A minibinder against Alicyclobacillus 8-oxo-dGTP diphosphatase

The surface covered by this 68-residue minibinder was a patch of strands and connecting loops on 8-oxo-dGTP diphosphatase from Alicyclobacillus. It offered hydrophobic side chains, exposed backbone, and neighbouring acidic and basic residues. All structures and binding outcomes here were computed, and none was measured.

Target sequence: MFSRAIEWEWFPFSAAREPAAILAVIPFSGGWIWVKHPQRGWELPGGKRESNEPPEQALRREVFEEAGALITNPQLIMQYLVPVEKDSFHVKWVYLCELEDIQKRPASSEIVDVRCFRPTPSPDMVKDRPDMSFVVKDGVYTELYRKLAKNFFEKN

Starting binder: MPDRDLTFRELKREAHKQARRKMRRAFAEHGATPRMRELFALILAGGFSDSTDGAYAELFRLINEALQ

Predicted starting complex, target first:
């Protein structure tokens, strides 16, 4: 199963849309922080925004719940759409974050492991690995990798 | 040395090393209250134990509040 992200736009957005969910890119020590969902596999931290919850509050709540991460300086970098049913979409916002601290995630967390992958795996590696979540096997991860990971680590 | 992935415990250890350096820098540049010094002493005495997680979080909160 592959993610069905259909449109993405780098900040600044032509029209900002109310997000249903957030996704976090948290670089650290030459890699990115990833979380392992027991059913989906390895993915980037993120999750659904609660009713009336500001997007940055949802971001901070989700990265702590899933990774035990306390972040600073969140930067909104991308908006994208994922189809959910006929003629409807969930809007997702992507934040680039700095890691301030990390702790053991809460006992209530559904996440079973947390790692820093160094470097963050290439889109081809992600697509080829069965332990990677379908939610990262898409054009959004490829664009995030190209702009944020490849430019920092590329050498001739 | 080749880079390799960090397990959660290795990630936490490295993040806490960097946290201590950031806290020392903040103290040198902006001063430290008695409460900040007390929390930092607890952090150093506890090593990389989970028992100091609260002290790290509270000390960052105080530092960030003081820098506003």
């Amino acid at each position: 199963m592959f993610s069905r992200a259909i449109e993405w736009e780098w900040f600044p957005f032509s029209a900002a849309r109310e997000p249903a969910a957030i996704l976090a890119v948290i670089p650290f020590s030459g890699g990115w922080i990833w979380v392992k969902h027991p059913q989906r596999g390895w993915e980037l931290p993120g999750g659904k925004r609660e009713s009336n919850e500001p997007p940055e509050q949802a971001l901070r709540r989700e990265v702590f719940e899933e990774a035990g991460a306390l972040i600073t300086n969140p930067q909104l970098i991308m908006q994208y759409l994922v189809p959910v049913e006929k003629d409807s979409f969930h809007v997702k916002w992507v934040y680039l974050c700095e890691l301030e601290d990390i702790q053991k995630r809460p006992a209530s967390s559904e996440i079973v492991d947390v790692r820093c992958f160094r470097p963050t795996p290439s889109p081809d590696m992600v697509k080829d690995r069965p332990d990677m979540s379908f939610v990262v096997k898409d054009g959004v991860y490829t664009e995030l990798y190209r702009k944020l990971a490849k430019n920092f680590f590329e050498k001739n | 040395m080749p880079d390799r992935d960090l397990t959660f415990r290795e990630l936490k250890r490295e993040a806490h090393k960097q946290a201590r350096r950031k806290m020392r820098r903040a103290f040198a540049e902006h001063g430290a209250t008695p409460r900040m010094r007390e929390l930092f002493a607890l952090i150093l005495a506890g090593g990389f134990s989970d028992s100091t997680d609260g002290a790290y979080a509270e000390l960052f909160r105080l530092i960030n509040e003081a820098l506003q």

In the starting model, the binder's N-terminal loop ran along target residues 116 to 118. Its first helix lay over target Phe28, Ile33 and Ile102, and its third helix met target Glu100, Asp101 and Gln103. Each step applied several changes to the incumbent, the best design so far, and was judged against it. Changes always refer to binder residues.

Once p.Lys12Met + p.Glu14His + p.Ala15Val was made, the predicted interaction was severely undermined. In the first helix, Met12 still touched target Ile102 and His14 still touched target Phe28, while the larger Val15 added contact with target Asp101 and Ile102. The third helix, however, lost its hydrogen bonds to target Gln103 and Glu100. Extra bulk beneath one helix may have unseated the other.

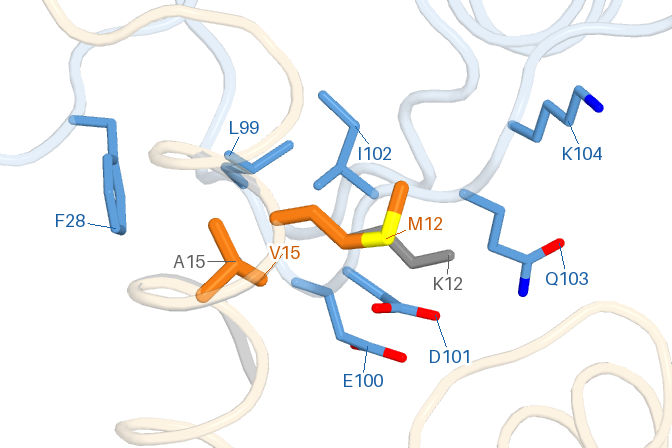
Changes p.Ala15Val and p.Lys12Met beside target Phe28 and residues 99 to 104, with old side chains in gray, new ones in orange and target residues in blue. In every panel, a dashed line is a polar contact in that particular model; the discussion ignores those that don't recur across predictions.

Next came p.Arg4Asp + p.Ala57His, and the predicted call was greatly reduced binding. Loop residue 4 kept its backbone hydrogen bond to target Arg118. In the third helix, Ala57 had only grazed target Leu70, Asp101 and Gln103, whereas His57 lay against target Arg60. Binder Asp53 let go of target Gln103, suggesting that this helix had shifted.

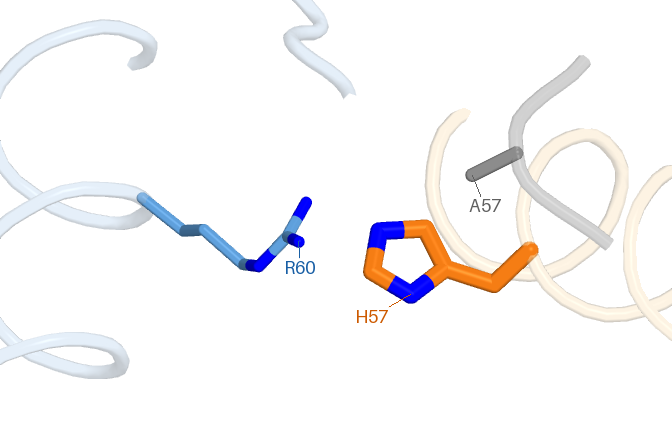
Change p.Ala57His near target Arg60, with the old binder laid onto the new pose.

The p.Lys12Met + p.Phe60Ala pair seemed to hurt predicted binding badly. The binder's Phe60 ring had rested on target Glu100 and Asp101, which alanine was too short to reach, and binder Asp53 and Asn64 also lost their hydrogen bonds. Met12 gained contact with target Gln103 and binder Lys22 formed a salt bridge with target Glu100, but these apparently could not make up for a loosened third helix.

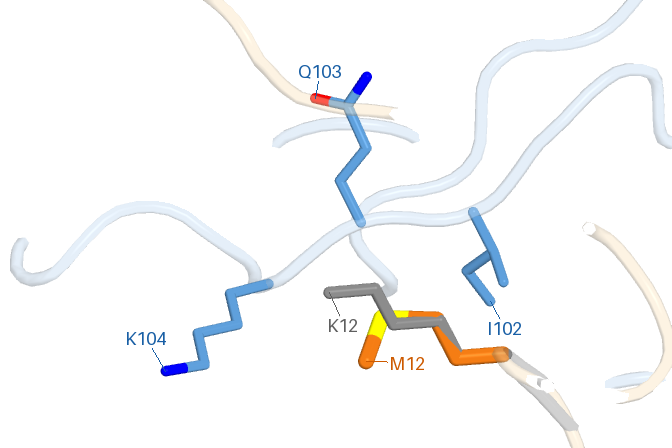
Change p.Lys12Met beside target Ile102, Gln103 and Lys104.

It seemed from the model that the p.Leu6Ser + p.Tyr56Asn variant bound much less strongly than the incumbent. Ser6 retained the backbone pairing with target Cys116 but traded leucine's packing on target Cys116 and Arg118 for a hydrogen bond to the arginine. Asn56 hydrogen-bonded to target Asp101, which tyrosine had only brushed. Exposed hydrogen bonds compete with water, so they may have been poor compensation for the lost packing.

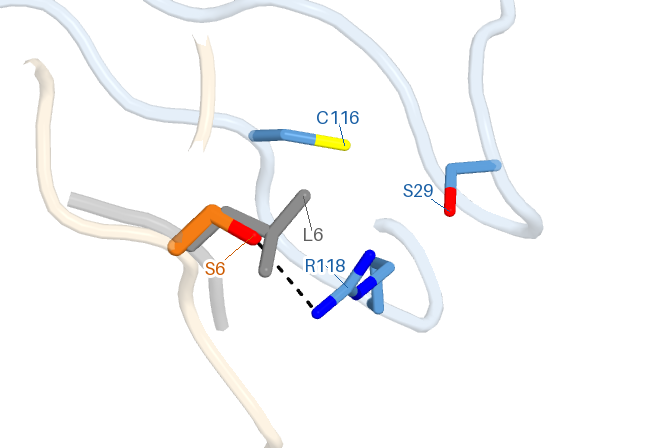
Change p.Leu6Ser with target Ser29, Cys116 and Arg118.

Predicted affinity following p.Leu11Phe + p.Ala15Ile fell far below the incumbent's. Binder Leu11 had nestled among target Phe28, Ile33, Ile102 and Cys116, with Ala15 one helical turn away against the same phenylalanine. The variant could not be placed with confidence. Enlarging both side chains plausibly overfilled this hydrophobic patch.

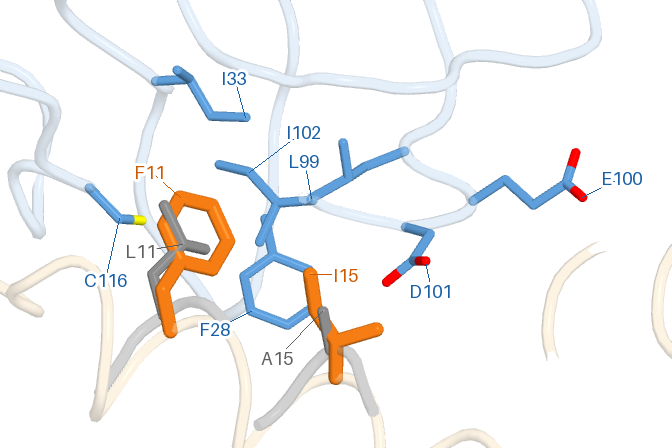
Changes p.Leu11Phe and p.Ala15Ile among target residues including Phe28, Ile33, Ile102 and Cys116.

Following p.Leu11Tyr + p.Lys22Arg + p.Asp53Glu, the modelled complex showed heavily impaired binding. Again no reliable arrangement emerged. Tyrosine brought a large ring and a hydroxyl to the leucine's nonpolar site, a likely mismatch. Yet the step also lengthened binder Asp53, which had rested on target Gln103, and replaced Lys22 near target Leu99, so the cause remained uncertain.

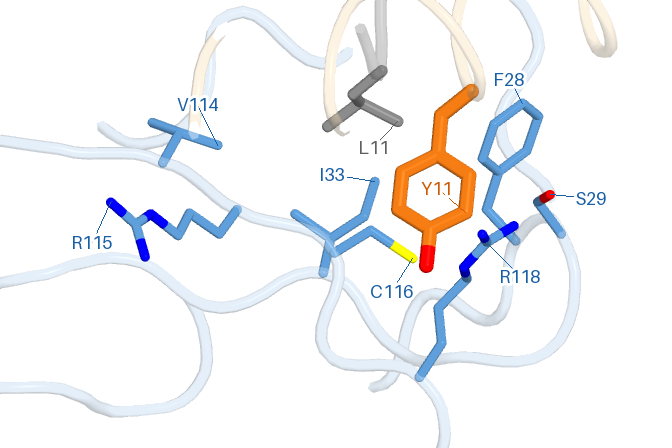
Change p.Leu11Tyr near target Phe28, Ile33 and Cys116, with the variant laid onto the earlier design's pose.

Once p.Arg4Trp + p.Lys12Val + p.Phe60Lys was introduced, the computed interaction was greatly weakened. Trp4 added packing on target Arg118 and Pro119, Val12 stayed on target Ile102, and Lys60 replaced the ring's packing with a salt bridge to target Asp101. Meanwhile binder His16 lost its hydrogen bond to the target Ile102 backbone, and binder Asp53 left target Gln103. Charge pairing at position 60 was not enough to rescue this combination.

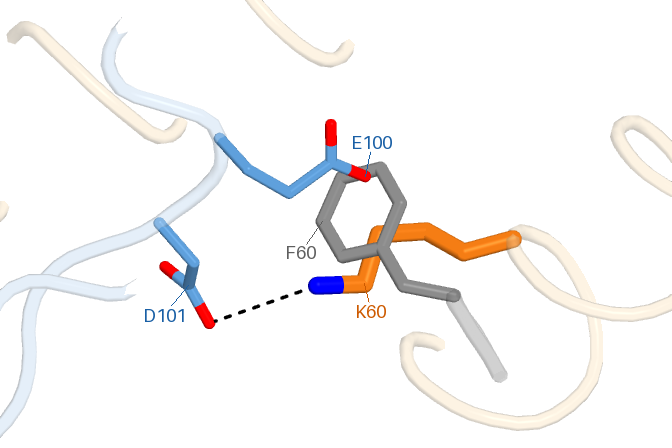
Change p.Phe60Lys beside target Glu100 and Asp101.

For p.Leu6Thr + p.Phe8Leu + p.Gln18Glu, the prediction was a steep reduction in binding. Binder Leu6 and Phe8 had paired through their backbones with target Cys116 and Val114, and the Phe8 ring had also covered target residues 102 to 104. No dependable binding geometry was found. Shrinking both side chains may have weakened this attachment, and Glu18 put a charge where glutamine had touched target Phe28.

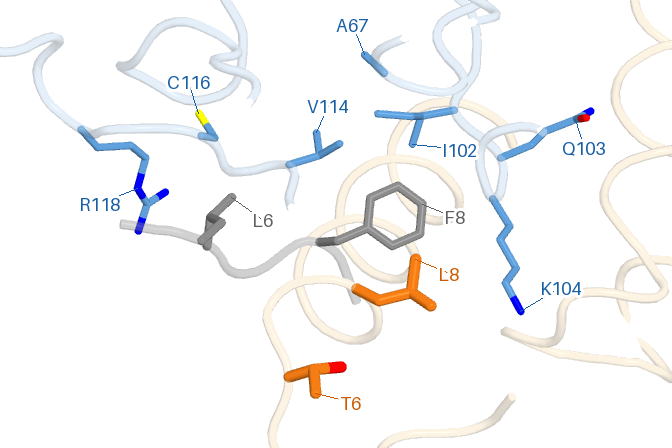
Changes p.Phe8Leu and p.Leu6Thr near target Ile102, Val114 and Cys116, with the variant laid onto the earlier design's pose.

The p.Phe8Ile + p.Asp50Ser + p.Asn64Leu combination appeared to do considerable harm in the model. Ile8 kept the backbone pairing and packing with target Val114 but no longer reached target residues 102 to 104. In the third helix, Ser50 gave up a marginal contact with target Lys104, Leu64 could not replace asparagine's hydrogen bond to target Glu100, and Asp53 lost its bond to target Gln103. Any of these losses could have contributed.

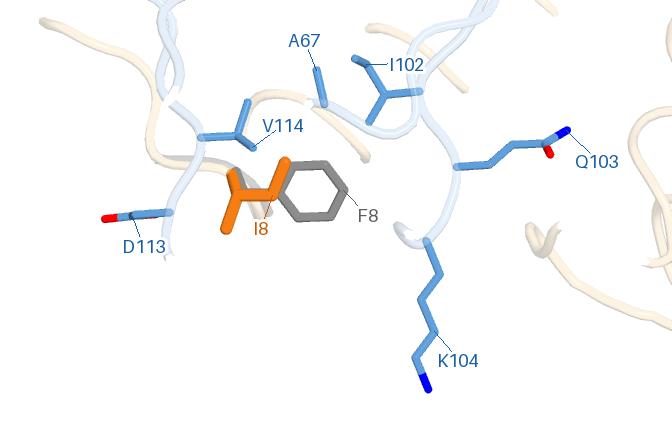
Change p.Phe8Ile with target Ala67, residues 102 to 104, Asp113 and Val114.

It seemed that the p.Phe8His + p.Asn64Arg variant bound more strongly in the prediction than the incumbent. Like isoleucine, His8 held only target Val114, so the phenylalanine's wider packing was apparently dispensable. Arg64 turned the hydrogen bond with target Glu100 into a salt bridge, and binder Lys22 reached the target Leu99 backbone. A long, positive side chain facing the glutamate was a plausible source of the gain, though it was never tested alone. Both changes passed into the new incumbent.

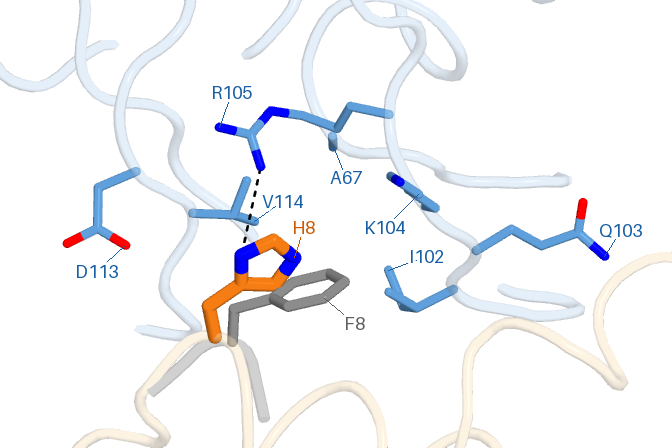
Change p.Phe8His with target Ala67, residues 102 to 105, Asp113 and Val114.

Expected affinity after p.Arg4Gly + p.His16Gln dropped sharply relative to this incumbent. Binder Arg4 had hydrogen-bonded through its backbone to target Arg118, and His16 had bonded to target Asp101 and the Ile102 backbone. The variant's position on the target was uncertain. Glycine may have made the loop too flexible, but this step could not separate the two changes.

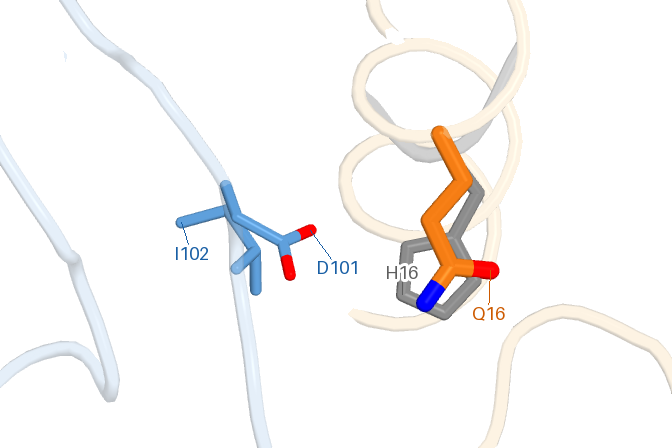
Change p.His16Gln beside target Asp101 and Ile102.

Following p.Arg4Gly + p.Phe60Leu, the complex showed much poorer predicted binding. Gly4 preserved the backbone bond to target Arg118, but Leu60 lost the ring's contact with target Glu100. Binder Lys22, Asp50 and Asp53 also lost contacts along the same stretch of target. Hydrophobicity alone may not have sufficed at position 60, although glycine remained a suspect too.

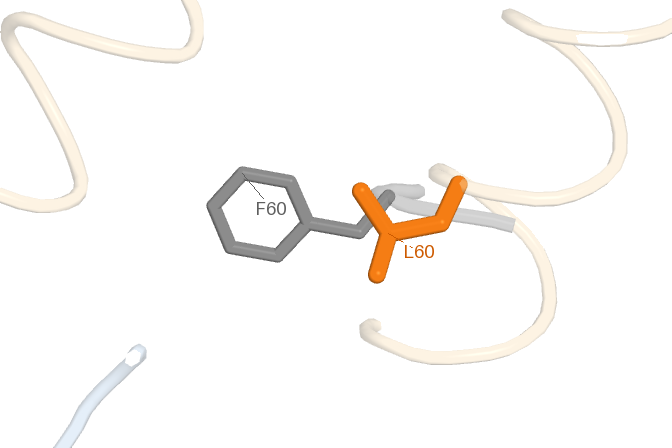
Change p.Phe60Leu with the old binder laid onto the new pose and no target residue close enough to be drawn.

Once p.His16Gln + p.Lys17Glu + p.Ala26Phe was made, the modelled interaction was strengthened. The Gln16 amide reproduced histidine's hydrogen bonds to target Asp101 and the Ile102 backbone, while positions 17 and 26 had no lasting target contact before or after. Nearby, binder Lys12 gained a bond to the target Ile102 backbone, and binder Glu14 gained a hydrogen bond to target Ser29 and a salt bridge with target Arg118. The first helix may have settled differently, though no single change could be credited. All three were carried forward in the new incumbent.

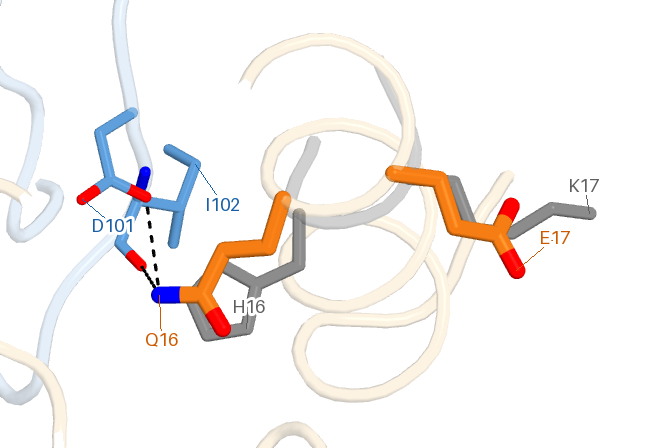
Changes p.His16Gln and p.Lys17Glu with target Asp101 and Ile102.

The next step was p.Asp5Met + p.His8Lys + p.Asp53Trp, with a predicted call of far weaker binding. Binder Asp5 had lain along target Arg115 and Phe117 and bonded to the Arg118 backbone, His8 had held target Val114, and Asp53 had engaged target Gln103 and Lys104. No trustworthy complex was obtained. Removing two acids and adding a lysine near basic target residues may have been unfavorable, as may tryptophan's bulk.

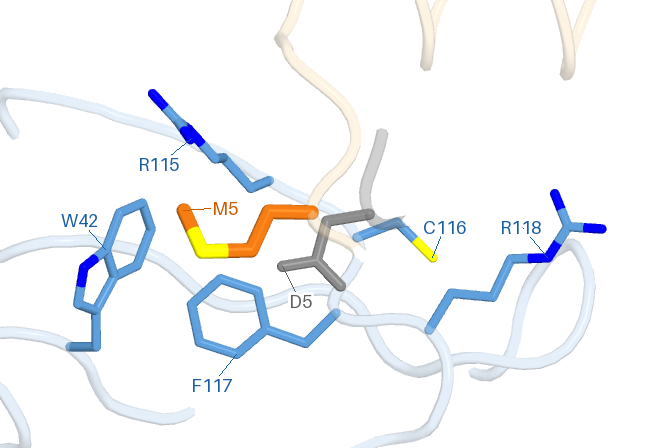
Change p.Asp5Met beside target Trp42 and residues 115 to 118.

The p.Leu11Val + p.Glu14Leu + p.Asp53Ser set seemed to hurt computed binding greatly. Val11 still touched target Phe28, Ile33 and Ile102. Leu14 stayed on target Phe28 but could not make glutamate's polar links to target Ser29 and Arg118, and Ser53 touched target Gln103 without the former hydrogen bonds to it and to Lys104. The lost polar contacts offered the clearest explanation, although valine may also have filled its site less well.

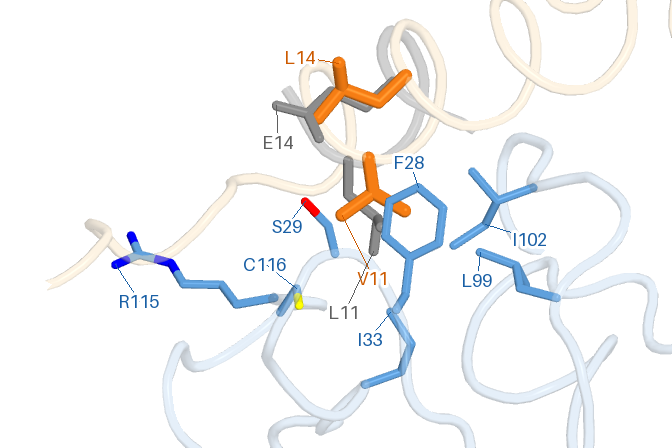
Changes p.Leu11Val and p.Glu14Leu among target residues including Phe28, Ser29, Ile33 and Ile102.

It seemed that the p.Met1Val + p.Lys12Gln variant would bind far less strongly than the incumbent, according to the model. Residue 1 stayed clear of the target, and Gln12 kept lysine's packing and hydrogen bond at target Ile102. Binder Asp53 came close to target Asp101, suggesting repulsion that the lysine's charge might have eased. Otherwise the contacts did little to explain so large a drop.

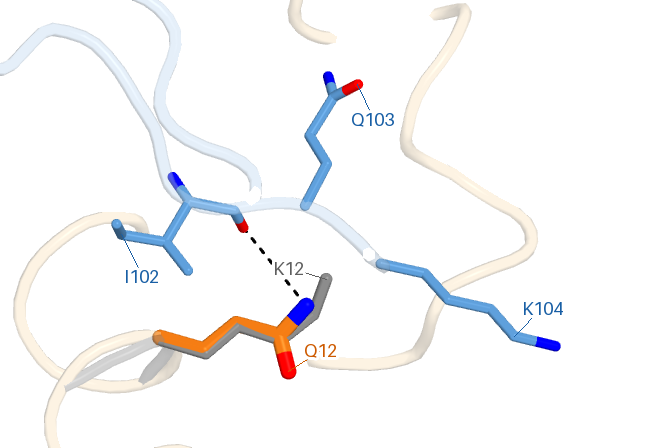
Change p.Lys12Gln beside target Ile102, Gln103 and Lys104.

Predicted affinity following p.Arg4Lys + p.Gln16Arg + p.Ala57Gln was roughly maintained. Lys4 kept the backbone bond to target Arg118. Arg16 formed a salt bridge with target Asp101 but gave up the bond to the target Ile102 backbone, as did binder Lys12. Gln57 lay against target Leu70, which alanine had only skimmed. Gains and losses appeared to cancel, and the incumbent was retained.

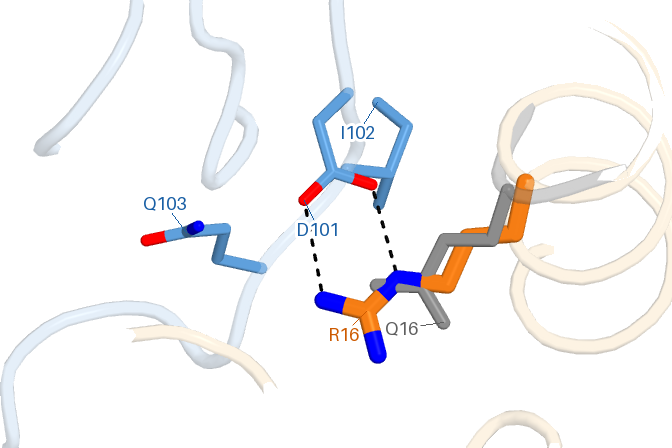
Change p.Gln16Arg beside target Asp101, Ile102 and Gln103.

Following p.Leu11Ala + p.Glu14Pro + p.Tyr56Glu, the modelled complex showed severely impaired binding. The binder adopted a different pose, with none of the new residues steadily touching the target. Alanine removed most of the side chain that had filled the hydrophobic patch, proline probably distorted the first helix, and Glu56 put an acid where tyrosine had rested on target Asp101. Each could have encouraged the move.

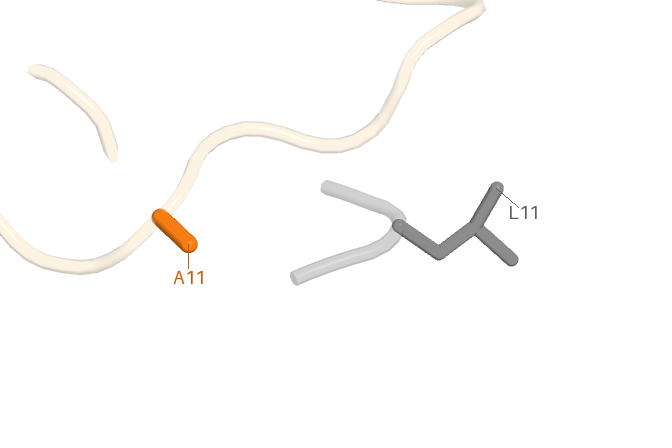
Change p.Leu11Ala with the old binder laid onto the new pose and no target residue close enough to be drawn.

The best design overall carried p.Phe8His + p.His16Gln + p.Lys17Glu + p.Ala26Phe + p.Asn64Arg. It was predicted to bind better than the starting design, with a confidently modelled interface.

Final binder: MPDRDLTHRELKREAQEQARRKMRRFFAEHGATPRMRELFALILAGGFSDSTDGAYAELFRLIREALQ

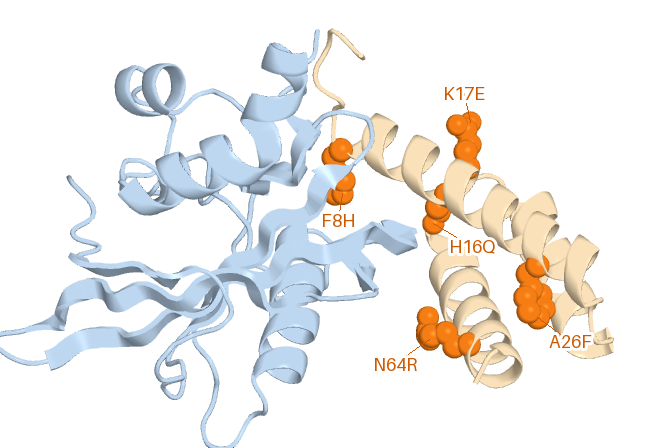
The whole final complex, with the target in pale blue, the binder in pale orange and side chains that differ from the start as orange spheres.

Because changes were always tested in groups, the preferences of this target remained inferences. The predictions favored a binder that paired its backbone with target Val114 and Cys116, with leucine at position 6 and histidine or phenylalanine at position 8. At the centre, they favored a medium aliphatic side chain, Leu11, against target Phe28, Ile33 and Ile102, beside a small Ala15.

Around this core they favored well-matched polar side chains: binder Glu14 toward target Ser29 and Arg118, Lys12 along target Ile102, and a hydrogen-bonding residue such as Gln16 at target Asp101. In the third helix they favored Asp53 at target Gln103 and Lys104, aromatic rings at positions 56 and 60 over the target's acidic pair, and Arg64 facing target Glu100.

The predictions argued against resizing binder residue 11, enlarging residue 15, removing the charges at 12 and 14 or the ring at 60, and putting glycine at 4 or proline in the first helix. New contacts generally failed to pay off in the models when the third helix lost its hold on target Gln103.